Designing a minibinder against the putative HNH nuclease YajD

The target is the putative HNH nuclease YajD from Clostridium, possibly a single domain of it.

Target sequence: MPKQICKYIGCNQLINKGEVYCKKHKVKMEERMKANYKFYDYNRKDSKEWKFYKTKWWEQLRVNVLLAYNYIDVYVYYIENRIAKANTVHHIIPIKDDWDKRDDIENLFPLSESTHKKIHELYENDKAKTQALLIELLEKFRNGVPPTKAPPP

Starting binder sequence: MSKKEELEKKADELFEEIEKSGKKAKKKWKEAGLDEEVLEEIQEEFYQDNMKNFDKIIALQEKAAKQ

Predicted starting complex, target first:
Amino acid sequence: MPKQICKYIGCNQLINKGEVYCKKHKVKMEERMKANYKFYDYNRKDSKEWKFYKTKWWEQLRVNVLLAYNYIDVYVYYIENRIAKANTVHHIIPIKDDWDKRDDIENLFPLSESTHKKIHELYENDKAKTQALLIELLEKFRNGVPPTKAPPP
Amino acid sequence: MSKKEELEKKADELFEEIEKSGKKAKKKWKEAGLDEEVLEEIQEEFYQDNMKNFDKIIALQEKAAKQ
């Protein structure tokens, strides 16, 4: 039977070619999907966003961004003063809000799944403030600015 | 030097290794241009070279936090 590697970032589990995720990560992705079920339903099948995420171009871009930041969760690095592994890439300005920025490297932020969930919550409280913070953190990282030793608020 | 500081210093040393590996990977990427197959090879090499170091850093940071 042909095998492939689970598509979850950083996972090396071999799976059958007809599957996308290993059992563990399939459950994780299903939980994420259920949390967004009502919002996601009308956009799921045919949206430009959904189609973009399926392209080879997006797959390459995602890997390029992760490599550019050494697979470091840049939010955890500065805000929590610790090293965590990034496993996804977040659009600072969502594709829905500005299609032309979908592949702008400066709009792409490496982070872990848990940080991604936190960022969505922060967007709900103050989207503009959170976006400005993420842009600032990327710029700090690209300029080699180390995190401060101050504990996060 | 406290135990916490020793653990944090060890984590910092491993992080420096990841940074060195990242600079090497980016240099290879620039020299290869935008060849997607070469980029996939560079990404896989970086991941394989550094996965153990990430795990060690996380463990050291967790232990230091409990001091």

All structures and binding effects described here are computed, and none has been measured.

Trial 1 makes the change I18->V in the binder's first helix, and the result is a large predicted loss. I18 only grazes target N70, yet with valine the model cannot place the binder reliably. Valine is just one carbon smaller, and so marginal a contact does not explain the outcome. The starting design is kept.

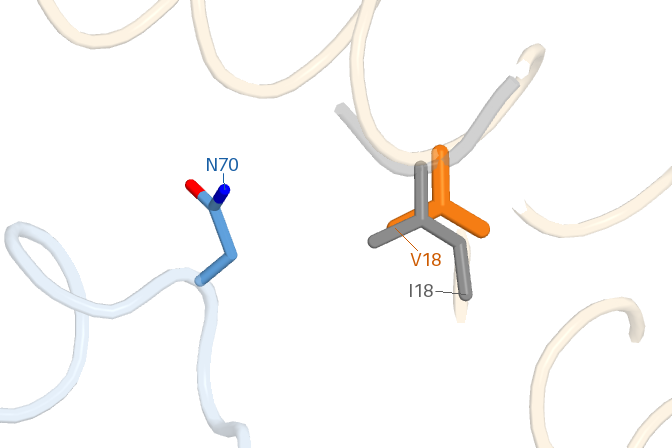
I18->V near target N70, with the variant overlaid on the earlier pose, the old side chain in gray, the new one in orange and target residues in blue. Here and below, any dashes link polar atoms that lie close in one sampled model; the text goes by what most predictions agree on, which may be fewer bonds.

Trial 2 tries F54->L in the second helix and gives a predicted gain. F54 lies against target Y71, I72, I83 and K85, while leucine keeps Y71 and K85. The binder repositions: its I18 now meets target N70, and its Y47 and M51 reach target Y71. In exchange, binder K26 loses its hydrogen bond to N70 and binder Q43 lets go of Y71. The smaller side chain may let neighboring residues settle closer to the target. L54 is carried forward.

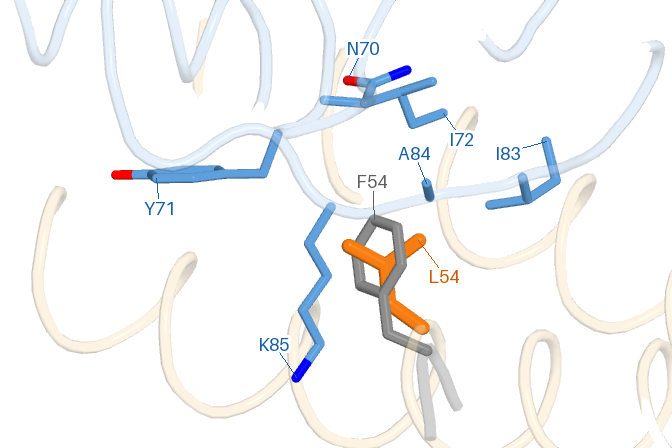
F54->L among target N70, Y71, I72, I83, A84 and K85.

Trial 3 combines F15->L in the first helix with D49->S in the second, and the binder is more likely to bind, by the model. F15 touches target I72, Y77 and I83, whereas leucine retains only I83. Position 49 has no lasting contact with the target as either residue. The contacts offer no clear reason for the gain, and neither change can be credited alone. Both are kept.

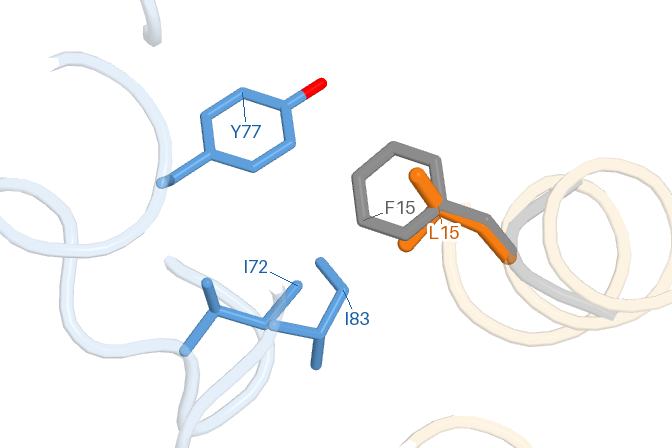
F15->L near target I72, Y77 and I83, with the old binder overlaid on the new pose.

In trial 4, L54->W and I57->W together bring a large predicted loss. In the best design so far, L54 rests against target Y71 and K85, and I57 against target I83. With the tryptophans, no dependable arrangement of the complex emerges. Two bulky rings about a turn apart on the second helix plausibly crowd this surface, though either could be responsible. Both are dropped.

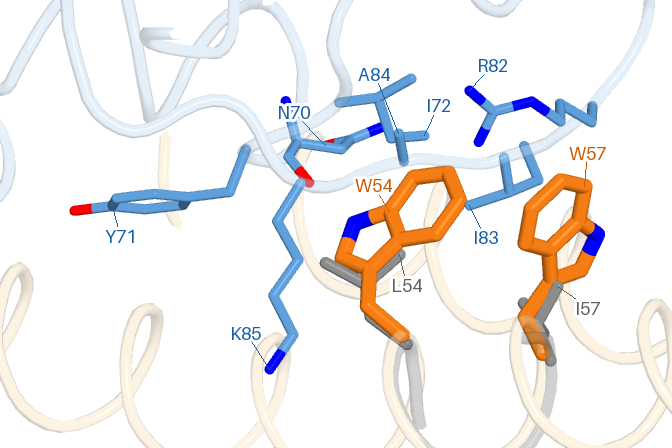
L54->W and I57->W near target Y71, I72, I83 and K85, with the variant overlaid on the earlier pose.

Trial 5 pairs E36->D with D55->A, both in the second helix, and leaves the binder far less likely to bind, by the model. E36 lies against target K56 and forms a salt bridge with it, while D55 forms one with target K85. The variant has no trustworthy placement. Aspartate shortens the reach of one charge and alanine removes the other, so either pairing may matter. Neither change is kept.

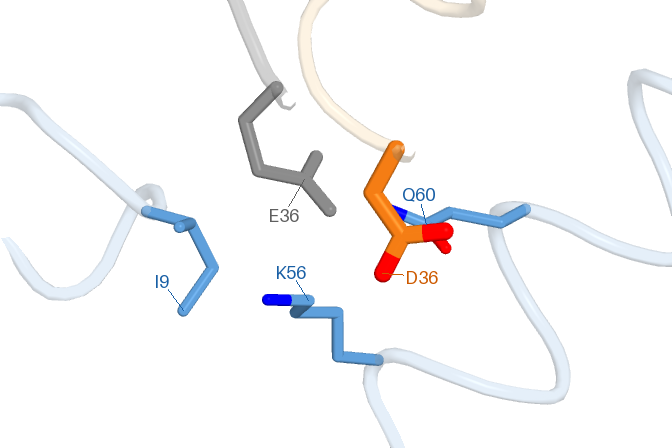
E36->D near target I9, K56 and Q60, with the variant overlaid on the earlier pose.

Trial 6 introduces K9->Q and E19->F in the first helix, for a predicted gain. Position 9 stays out of regular contact with the target. E19 only brushes target N70, but phenylalanine nestles against N70, I72 and F141, and the backbone of binder I18 gains a hydrogen bond to N70. An aromatic ring suits the nonpolar I72 and F141, making F19 the likelier contributor, although this trial does not separate the changes. Both go forward.

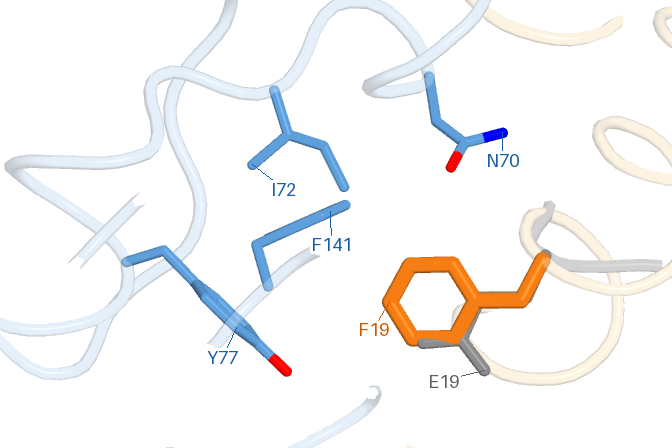
E19->F among target N70, I72, Y77 and F141.

Trial 7 applies I18->V to the best design so far, and it yields a predicted gain. Like isoleucine, valine touches target N70 and hydrogen-bonds to it through the backbone. Farther along the helix, binder K26 gains contact with target A68 and a hydrogen bond to its backbone. The same change is a large predicted loss in trial 1, so its effect depends on the surrounding sequence, which now includes L15, F19 and L54. V18 is kept.

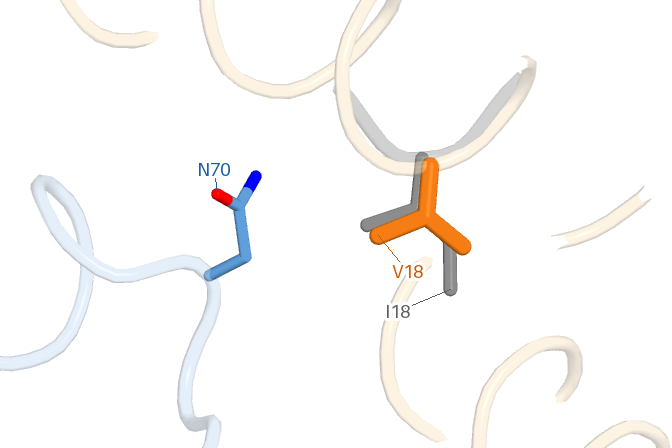
I18->V beside target N70.

Trial 8 makes the reversion L54->F, at a large predicted loss. Both side chains touch target Y71, I72 and K85, so the differences lie elsewhere. Binder V18 loses its contact and backbone hydrogen bond with target N70, and binder M51 parts from Y71. Together with trial 2, this suggests that the ring fits locally but keeps other residues from seating well. L54 stays.

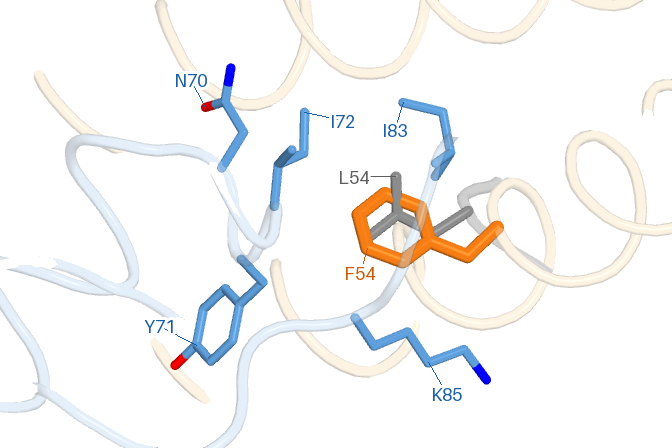
L54->F among target N70, Y71, I72, I83 and K85.

With L39->M in the second helix, trial 9 leaves predicted binding essentially unchanged. Leucine only skims target Q60, and methionine makes no persistent contact. Exchanging similar nonpolar side chains at the edge of the interface appears to matter little. L39 is retained.

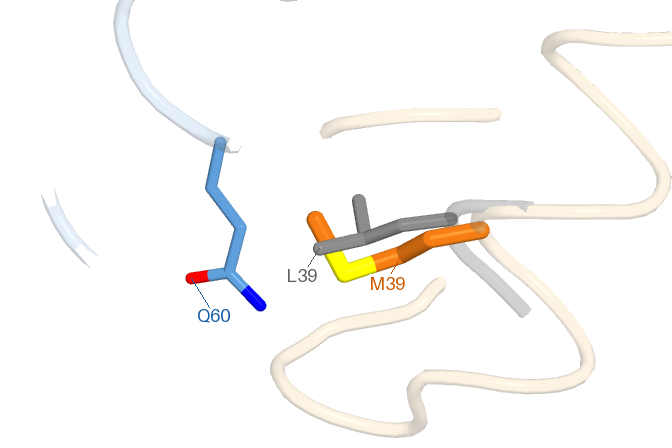
L39->M near target Q60.

Trial 10 tests G22->T in the first helix, and the outcome is a predicted loss. Glycine is scarcely in contact with target N70, while threonine hydrogen-bonds to it. The binder moves, and its N50 also bonds to N70, but V18 loses its backbone hydrogen bond there and K26 comes away from target A68. Glycine, having no side chain, probably allows a closer fit that the new bonds do not make up for. G22 remains.

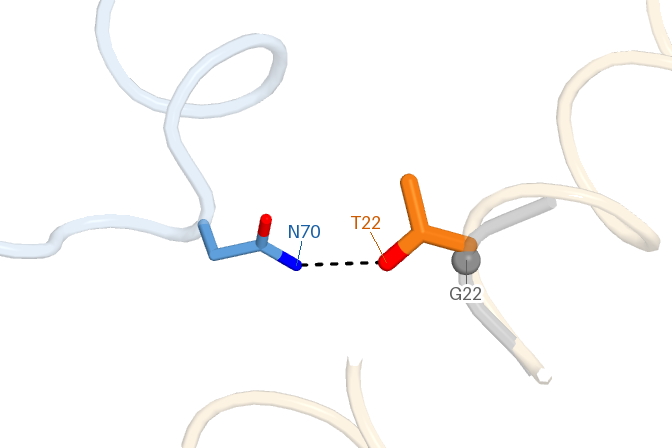
G22->T beside target N70, with the old binder overlaid on the new pose.

In trial 11, M51->L in the second helix makes the binder less likely to bind, by the model. Methionine lies against target Y71 and K85, whereas leucine just brushes K85. The hydrogen bond from the backbone of binder V18 to target N70 also disappears. Methionine's longer, unbranched side chain seems to reach a surface that leucine cannot. The change is discarded.

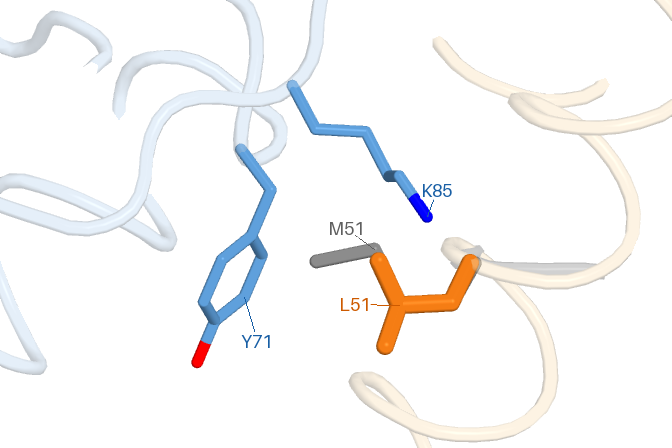
M51->L near target Y71 and K85.

Trial 12 joins K26->L in the first helix with Y47->K in the second, producing a predicted loss. K26 touches target L67 and A68 and hydrogen-bonds to the A68 backbone. Leucine has no side-chain donor and keeps none of these contacts. K47 still meets target Y71, as tyrosine does, though without an aromatic ring, and binder F46 loses touch with target N70. Either change could contribute, and both are set aside.

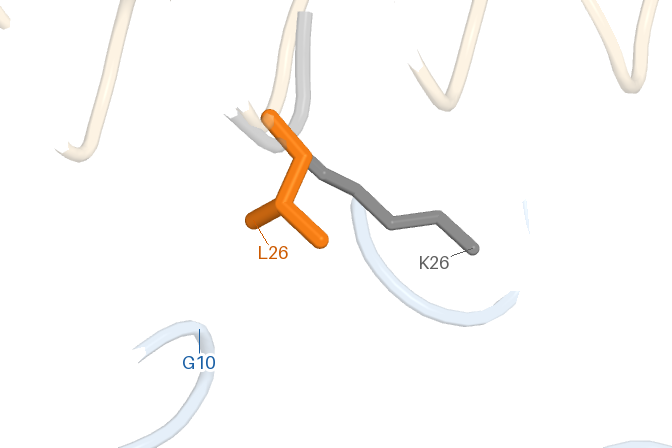
K26->L with target G10 shown and the old binder overlaid on the new pose.

Trial 13 makes the reversion F19->E, and the model gives a predicted loss. The ring's contacts with target N70, I72 and F141 give way to glancing ones with N70 and Y77, and binder V18 loses its backbone hydrogen bond to N70. This single change isolates position 19 and supports the inference from trial 6 that this patch prefers a nonpolar ring to a charge. F19 stays.

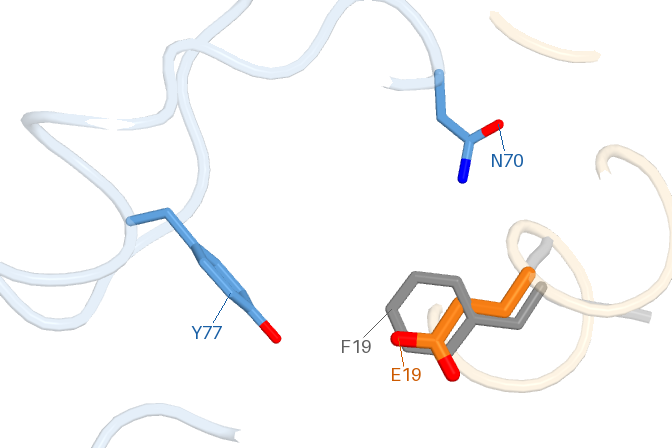
F19->E near target N70 and Y77, with the old binder overlaid on the new pose.

After L15->E and I58->V in trial 14, the binder is less likely to bind, by the model. In the first helix, L15 by now touches target Y77 and I83; glutamate keeps I83 and hydrogen-bonds to Y77. In the second, I58 rests against target I83 and K85, while valine hardly reaches I83. Binder V18 loses its backbone bond to target N70, F19 leaves N70, and L54 leaves target I72. A charge beside nonpolar residues, a shortened side chain, or both may loosen the fit. Neither change is adopted.

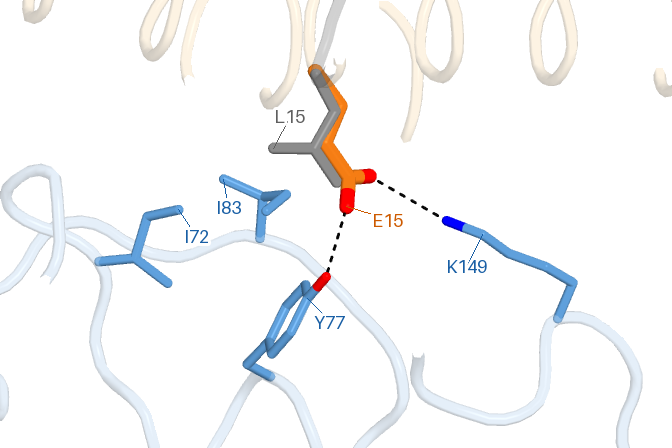
L15->E near target I72, Y77, I83 and K149.

Trial 15 changes F46->M and L54->T in the second helix, with a large predicted loss. F46 spans target L67, N70 and Y71, and L54 covers Y71, I72 and K85. The model finds no convincing way to seat the variant. Removing a ring and introducing a small polar residue probably strips too much nonpolar surface from around Y71, but the two effects cannot be separated. F46 and L54 are retained.

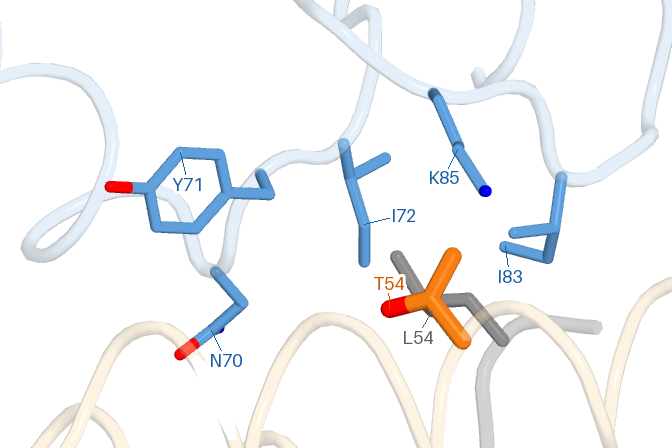
L54->T among target N70, Y71, I72, I83 and K85.

Trial 16 makes W29->I in the first helix, and the binder becomes more likely to bind, by the model. Tryptophan touches target V63, N64 and L67 and hydrogen-bonds to N64, while isoleucine touches only L67. Binder Q43 now hydrogen-bonds to N64, although binder F19 loses contact with target N70. Removing the large ring may open N64 to a better-placed partner. I29 is carried forward.

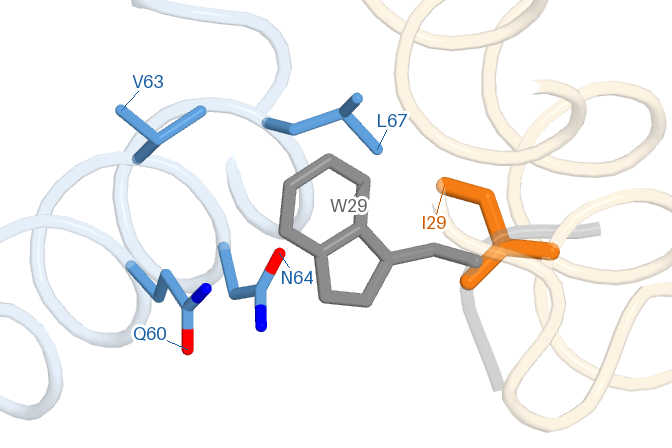
W29->I near target Q60, V63, N64 and L67.

Trial 17 combines I29->W with D35->S, in the loop between the binder's helices, and gives a large predicted loss. Tryptophan adds contact with target N64 to that with L67, but the hydrogen bond from binder Q43 to N64 is gone. Position 35 has no sustained target contact either way. The result agrees with trial 16, though D35->S may add to the loss. Both changes are dropped.

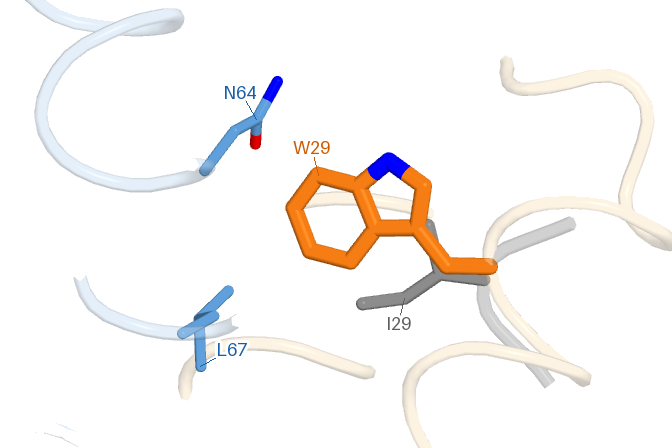
I29->W beside target N64 and L67.

The best design overall comes from trial 16 and carries K9->Q, F15->L, I18->V, E19->F, W29->I, D49->S and F54->L. It is far more likely to bind than the starting design, by the model, and its interface is predicted with confidence.

Final binder sequence: MSKKEELEQKADELLEEVFKSGKKAKKKIKEAGLDEEVLEEIQEEFYQSNMKNLDKIIALQEKAAKQ

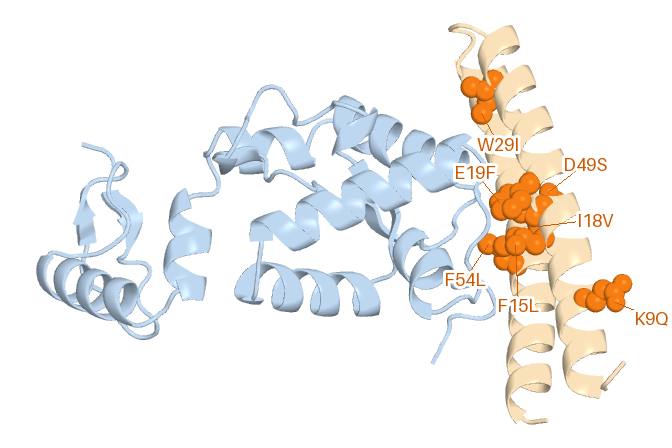
The final complex, with the target in pale blue, the binder in pale orange and side chains that differ from the start as orange spheres.

The predictions favor a binder with well-fitted nonpolar side chains around the target's N70, Y71 and I72 loop and its nearby I83 and K85. On the binder's second helix, F46, Y47, M51 and L54 surround target Y71, while I57 and I58 cover target I83. Single changes support a flexible methionine at 51 and leucine over phenylalanine at 54. On the first helix, they support an aromatic ring at 19 against target I72 and F141, glycine at 22, and isoleucine over tryptophan at 29, beside target L67. Valine at 18 is favored only in the later sequence context.

Polar contacts complete the modelled interface. The backbone of binder V18 bonds to target N70, a link missing from many of the variants with predicted losses. Binder K26, N50 and Q61 bond to the backbones of target A68, N70 and I83, respectively. Binder Q43 bonds to target N64, and binder D55 pairs with target K85.

The predictions argue against extra bulk at binder positions 22, 29 and 54, leucine at 51 and glutamate at 19. Paired changes give less certain warnings against shrinking 46, 54 or 58, enlarging 57, charging 15 or 47, and altering K26, E36 or D55. For this target, the model favors side chains that let both helices seat well, even when those side chains make fewer contacts themselves.